Client: The target is a DUF2383 domain-containing protein from Alcaligenaceae, possibly just one domain of it: MNANDHRLVMTELDALKQQVVSTIQKFEAAGLTAMLKDDYVALHTLEHRIMEMHHAHACAVETEHLHGVAVHEPD

The starting design is an 87-residue minibinder: MKITKEDLEELKKEAEEFIKKNKLSDEEAKKRRDEVEAAEELAEFLNDDEGKPKEFSPKFQRAAKRPGSGFIVAILQIQLKKILEKQ

A model of the two together, with the target as the first chain:
């Protein structure tokens, strides 16, 4: 996966994250946090998972930029 | 919020496949279908730009009380899966 592929995924993850955040805000505004507690908790978990995936793709873009075609080795 | 009719049809299809694959009893199949209806009712609320709560059906309220239901997250995870598979 090249840097452009990572950026495309990051753009879609940003859109999905905005959808998740908007859903959380609707739950809070509508008083659904108790009735739909399992969904509310899962929304926060999903937001965190999306942020982690976005971060991983951002790191992959940064690594490709720094190395060009050079090998990146983890410590 | 962009929960599409296609997303809801995919959720329904997955539920029916699960019912058939696991040979669920009529009672268990009804519970699964009720959960899909609850997710559809919730999606309609979330797609409403004004965002005001609607009176949710008694069926919805019973399904929402089930532990580990995660109705809306299931729909959003379908969208996440599509992002990861196409890219």
């Amino acid at each position: 996966m090249n840097a452009n592929d990572h950026r495309l995924v990051m753009t879609e993850l940003d859109a999905l994250k905005q959808q998740v955040v908007s859903t959380i805000q609707k739950f809070e505004a509508a008083g659904l946090t108790a009735m739909l507690k399992d969904d509310y908790v899962a929304l926060h978990t999903l937001e965190h998972r999306i942020m982690e995936m976005h971060h991983a793709h951002a790191c992959a873009v940064e690594t490709e930029h720094l190395h060009g075609v050079a090998v990146h080795e983890p410590d | 919020m962009k929960i599409t009719k296609e997303d809801l049809e995919e959720l329904k299809k997955e539920a029916e496949e699960f019912i058939k694959k696991n040979k669920l009893s009529d009672e268990e199949a009804k519970k699964r279908r009720d959960e899909v209806e609850a997710a559809e009712e919730l999606a309609e609320f979330l797609n409403d730009d004004e965002g005001k709560p609607k009176e949710f059906s008694p069926k919805f309220q019973r399904a929402a009380k089930r532990p580990g239901s995660g109705f809306i997250v299931a729909i959003l995870q379908i969208q996440l899966k599509k992002i990861l598979e196409k890219q």

How does it sit?

Consultant: Every structure and outcome here is computed, not measured. The binder's helix 4 lies along target L16, Q19, L43, L46 and M53, with backbone hydrogen bonds to target D39 at its start. Helix 2 and nearby residues cover target T23, K26, F27, A30, L32 and L36. Each round is compared with the parent, the best design so far.

Client: A64, in helix 3, grazes target M35 and L36. If I introduce A64V, does binding go down?

Consultant: No, it is predicted to hold steady, and the parent stays. The variant's placement is too uncertain to read its contacts.

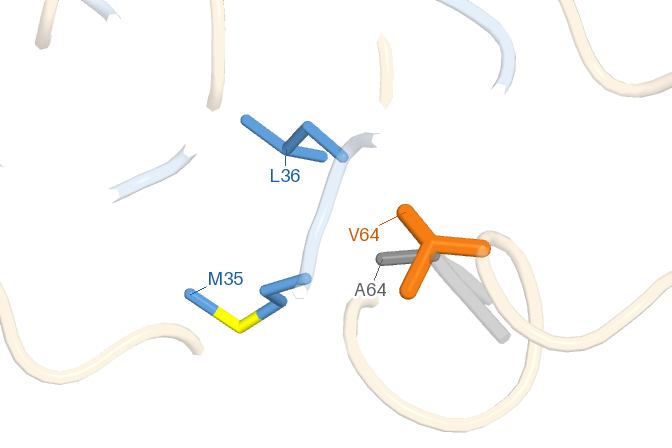
A64V near target M35 and L36, with the old side chain gray, the new one orange and target residues blue. In every panel, a dashed line is a polar contact in that particular model; the text follows the consensus of the predictions, so the two can differ.

Client: F60, in helix 3, rests on target L36, and L76, in helix 4, on target Q19 and L46. Can F60V+L76M out-bind the parent?

Consultant: Yes, by a wide predicted margin, making it the new parent. V60 only brushes target M35, while M76 spans target Q19, V20, T23 and L43. Flexible methionine may fit this surface better, but this round cannot separate the two substitutions.

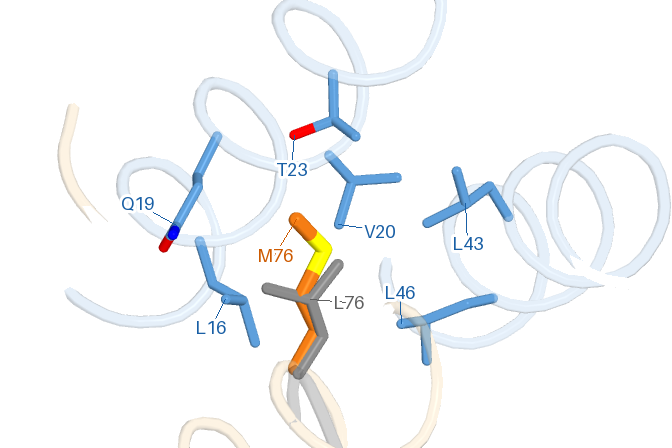
L76M with target L16, Q19, V20, T23, L43 and L46.

Client: Binder R32, in helix 2, has no lasting target contact. Is binding diminished in the R32L variant?

Consultant: Yes, greatly, in the prediction. The leucine makes no lasting contact either, and binder Q87 leaves target V9. The contacts explain little; perhaps arginine supports the binder's own fold.

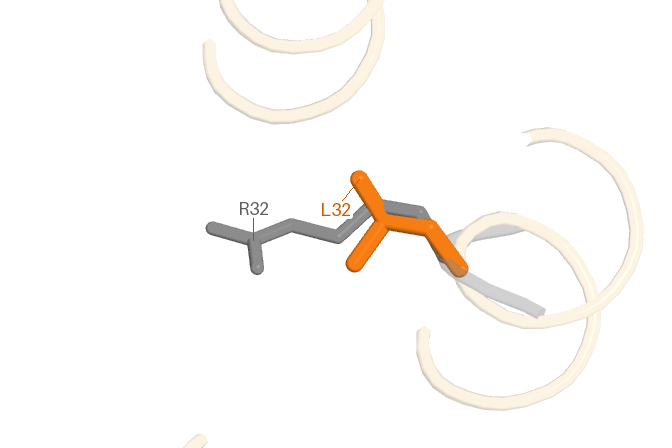
R32L, with the old binder overlaid on the new pose and no target residue near enough to draw.

Client: Loop residue D48 makes a backbone hydrogen bond to target K26. If you tried D48E, what would you anticipate?

Consultant: Essentially no predicted change, so D48 stays. Glutamate keeps both the bond and the charge, which probably makes the two interchangeable.

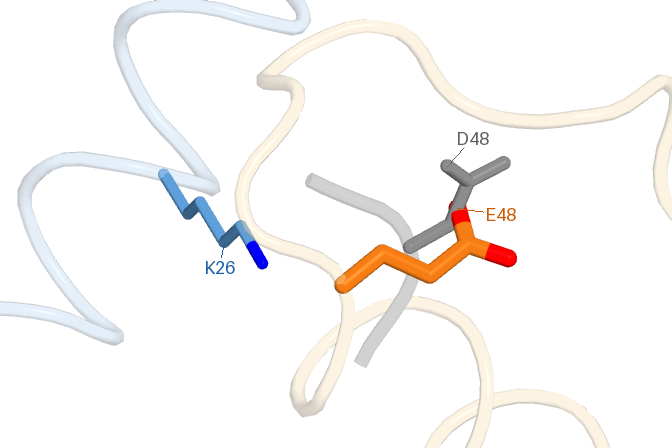
D48E beside target K26.

Client: V73, in helix 4, touches target A42 and L43 and has a backbone hydrogen bond to target D39. Explain whether V73Q gains or loses affinity.

Consultant: It loses predicted affinity. Q73 keeps target D39 and A42 but gives up L43. A longer, polar side chain seems ill suited to this hydrophobic patch.

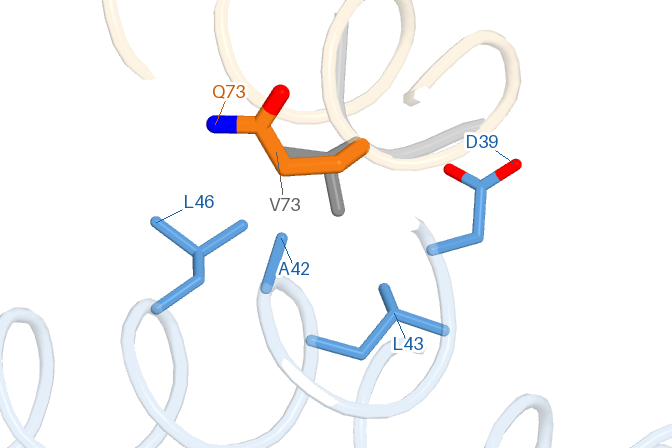
V73Q with target D39, A42, L43 and L46.

Client: Binder L46, in helix 2, lies against target T23, K26 and F27, with a backbone hydrogen bond to K26. If I introduce L46V, does binding go down?

Consultant: No, predicted binding rises sharply, and this becomes the parent. V46 keeps target T23 and the bond. Binder F45 now reaches target F27, and the binder's N-terminus engages target A15 and Q19. The smaller side chain may let its neighbors settle closer.

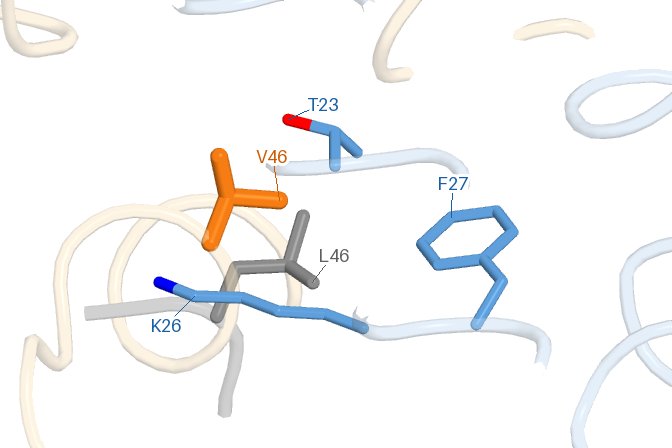
L46V with target T23, K26 and F27.

Client: Loop residue F56 covers target L32 and M35. Can F56L out-bind the parent?

Consultant: No, the prediction is a tie, and F56 stays. Leucine holds both contacts and adds target L36, suggesting that the ring is dispensable here.

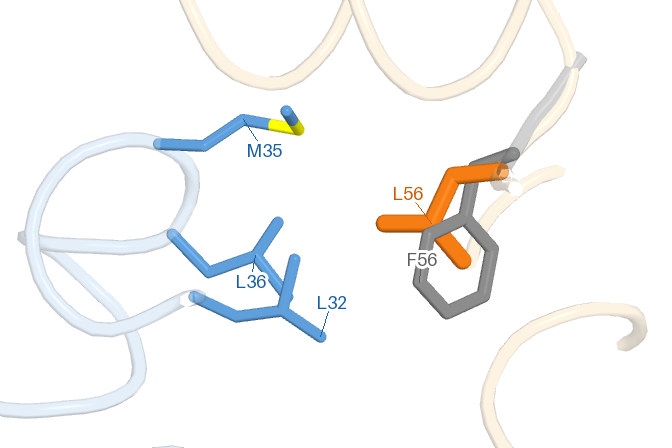
F56L with target L32, M35 and L36.

Client: L84, late in helix 4, rests on target M53. Is binding diminished in the L84R variant?

Consultant: No, predicted binding is undiminished, though no better, so L84 stays. Arginine still touches target M53, presumably through its hydrocarbon stem, and its charge comes near the similarly charged target R49 at no evident net cost.

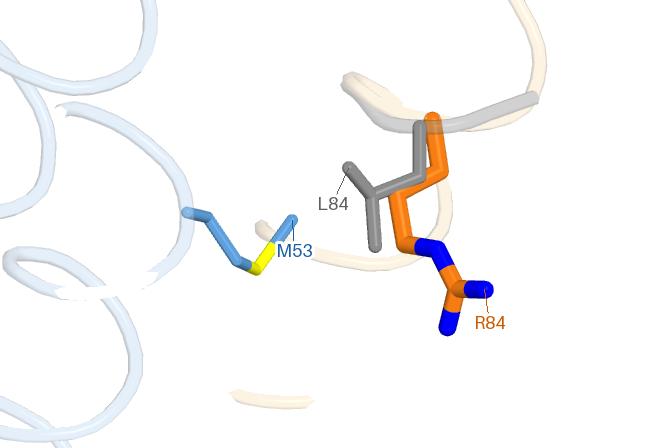
L84R beside target M53.

Client: Back to V73, on target A42 and L43 and bonded to D39. What would you anticipate from V73L?

Consultant: A steep predicted decline. L73 meets target A42 and L46, losing L43 and the D39 bond. Binder hydrogen bonds to target D38 and Q19 also disappear. Since glutamine does poorly too, this site probably needs compactness as well as hydrophobicity.

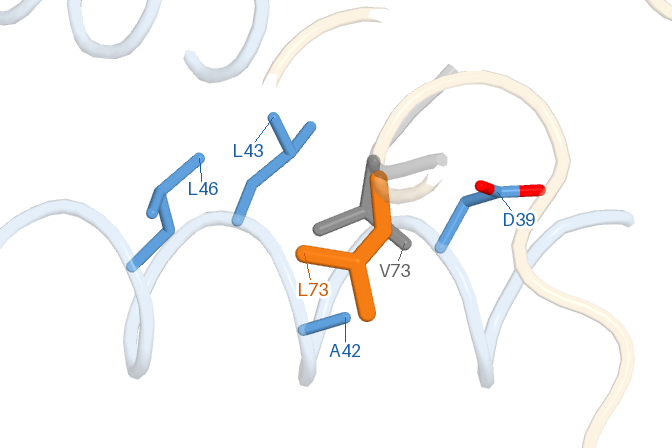
V73L with target D39, A42, L43 and L46.

Client: F71, at the start of helix 4, makes a backbone hydrogen bond to target D39. Explain whether F71I gains or loses affinity.

Consultant: Neither; predicted affinity is conserved, and the parent stands. Isoleucine keeps the bond, which plausibly depends little on the side chain.

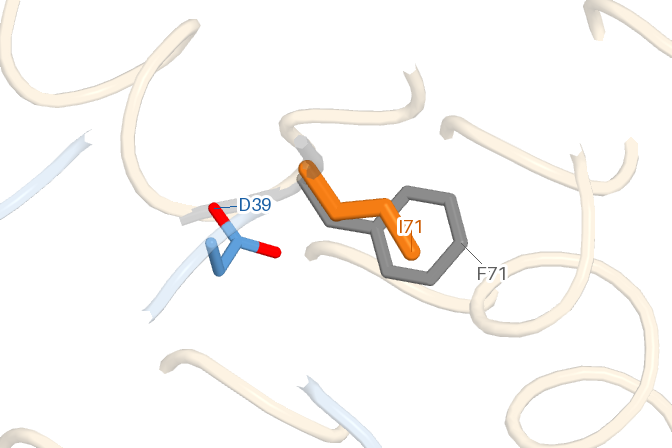
F71I beside target D39.

Client: N47, in helix 2, skims target K26, and F56 covers target L32 and M35. If I introduce N47F+F56W, does binding go down?

Consultant: Yes, it drops heavily in the prediction. F47 meets target Q19 and W56 keeps the old contacts, but the binder's N-terminus loses contacts with target A15, L16 and Q19. The added bulk may displace it, though neither substitution can be blamed alone.

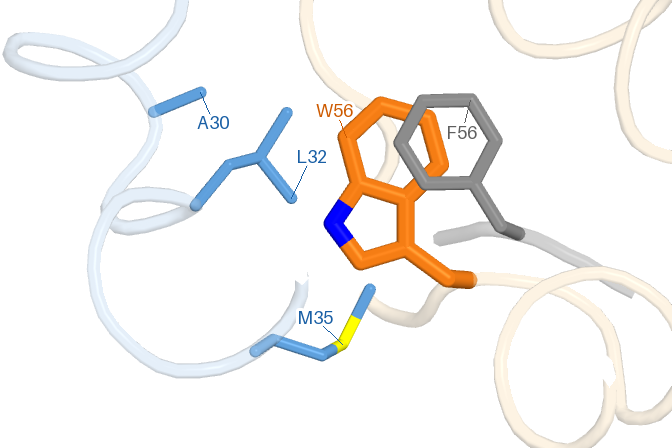
F56W with target A30, L32 and M35.

Client: M76 now touches target L16, Q19, V20 and T23. Can the reversion M76L out-bind the parent?

Consultant: No, it is predicted to fall far short. Leucine reaches only target Q19 and L46, and binder K2 and Q79 lose their hydrogen bonds to Q19. This isolates position 76 and suggests that methionine's unbranched reach contributes to the earlier paired gain.

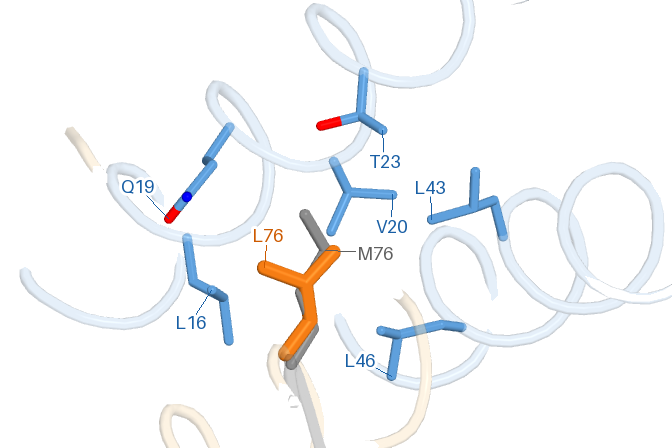
M76L with target L16, Q19, V20, T23, L43 and L46.

Client: F45, in helix 2, lies across target K26, F27, A30 and L32. Is binding diminished in the F45L variant?

Consultant: Yes, predicted binding is diminished. Leucine keeps target K26 and F27, even adding a backbone hydrogen bond to K26, but loses A30 and L32. It seems to take a broad ring to cover the whole patch.

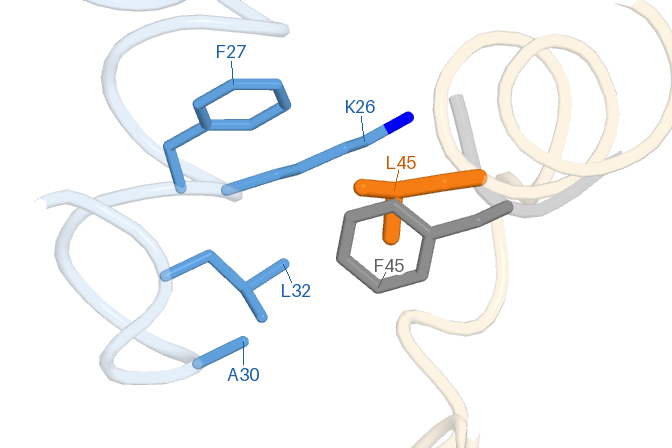
F45L with target K26, F27, A30 and L32.

Client: Again F71, with its backbone bond to target D39. If you tried F71M, what would you anticipate?

Consultant: A predicted improvement, and it becomes the parent. M71 makes the same bond as phenylalanine and isoleucine, so the contacts don't explain its advantage.

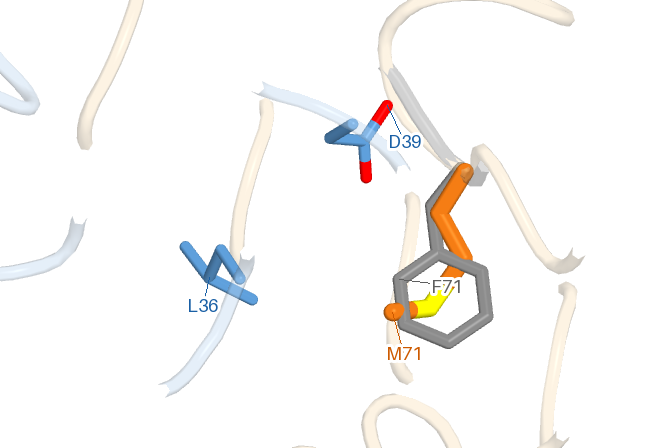
F71M with target L36 and D39.

Client: Loop residue P67 just brushes target D38. Explain whether P67D gains or loses affinity.

Consultant: Neither, as modelled, so P67 stays. Aspartate also hardly meets target D38, perhaps too little for their like charges to matter.

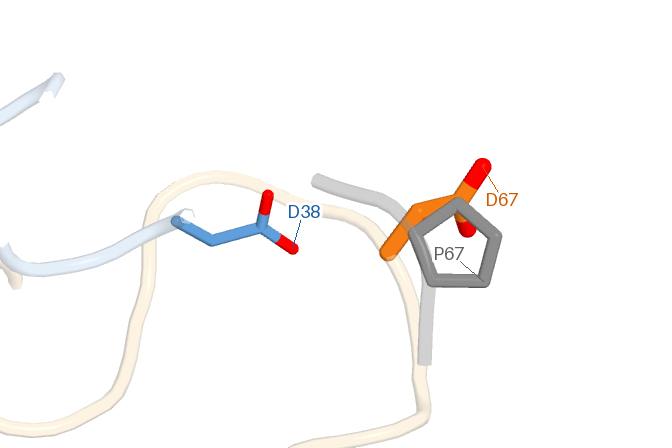
P67D near target D38.

Client: A64 still only grazes target M35 and L36. If I introduce A64L, does binding go down?

Consultant: Yes, predicted binding drops, even though leucine settles against target L36 and binder K65 gains target M35. The contacts don't account for the loss. With valine neutral earlier, extra bulk here appears to offer nothing.

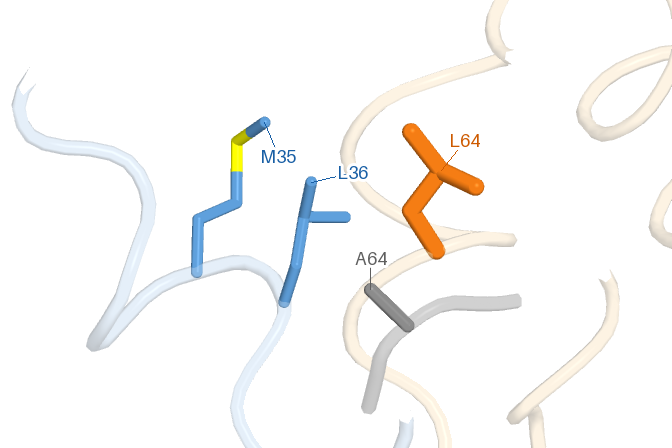
A64L with target M35 and L36.

Client: L42, in helix 2, rests on target L36. Can L42F out-bind the parent?

Consultant: No, it falls well short in the prediction. Phenylalanine keeps target L36, but binder V46 slips off target T23, I72 stops packing against target D39, and I3 loses its bond to target Q19. The larger ring probably shifts the surrounding interface.

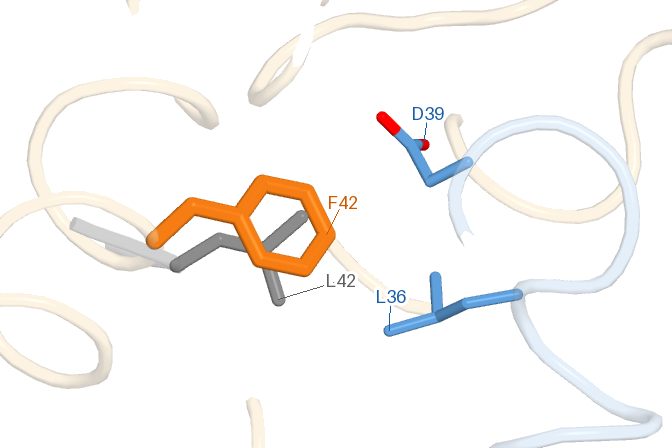
L42F with target L36 and D39.

Client: Which design is best overall?

Consultant: The one carrying L46V+F60V+F71M+L76M: MKITKEDLEELKKEAEEFIKKNKLSDEEAKKRRDEVEAAEELAEFVNDDEGKPKEFSPKVQRAAKRPGSGMIVAIMQIQLKKILEKQ

It is predicted to bind far better than the start, with a confidently modelled interface.

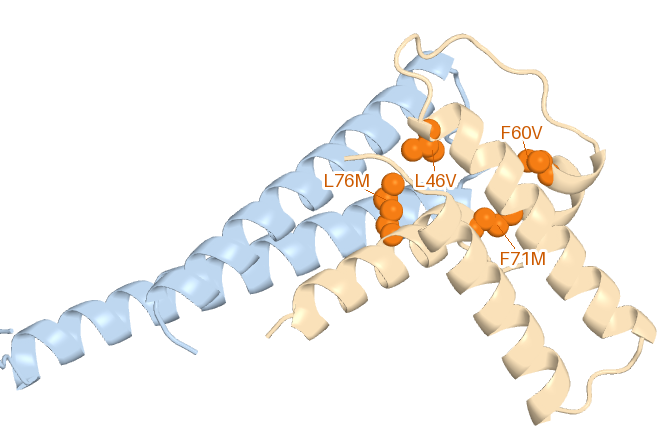
The whole final complex, target pale blue and binder pale orange, with side chains that differ from the start as orange spheres.

Client: What does this target want from a binder?

Consultant: The predictions favor closely fitted hydrophobic side chains. On helix 4, that means methionine at 76 across target Q19, V20 and T23, and compact valine at 73 on target A42 and L43. Methionine is also favored at 71, for unclear reasons. On helix 2, they favor phenylalanine at 45 over target F27, A30 and L32, valine at 46 on target T23, and leucine at 42 on target L36. Backbone hydrogen bonds to target Q19, K26, D38 and D39 frame this packing, while binder L80 and I83 cover target L16 and binder K86 forms a salt bridge with target E12.

Binder positions 48, 56, 67 and 84 tolerate the single substitutions tried, and V60 has no test of its own. The predictions argue against longer side chains at 73, a ring at 42, leucine at 32, 45, 64 or 76, and the bulky pair N47F+F56W.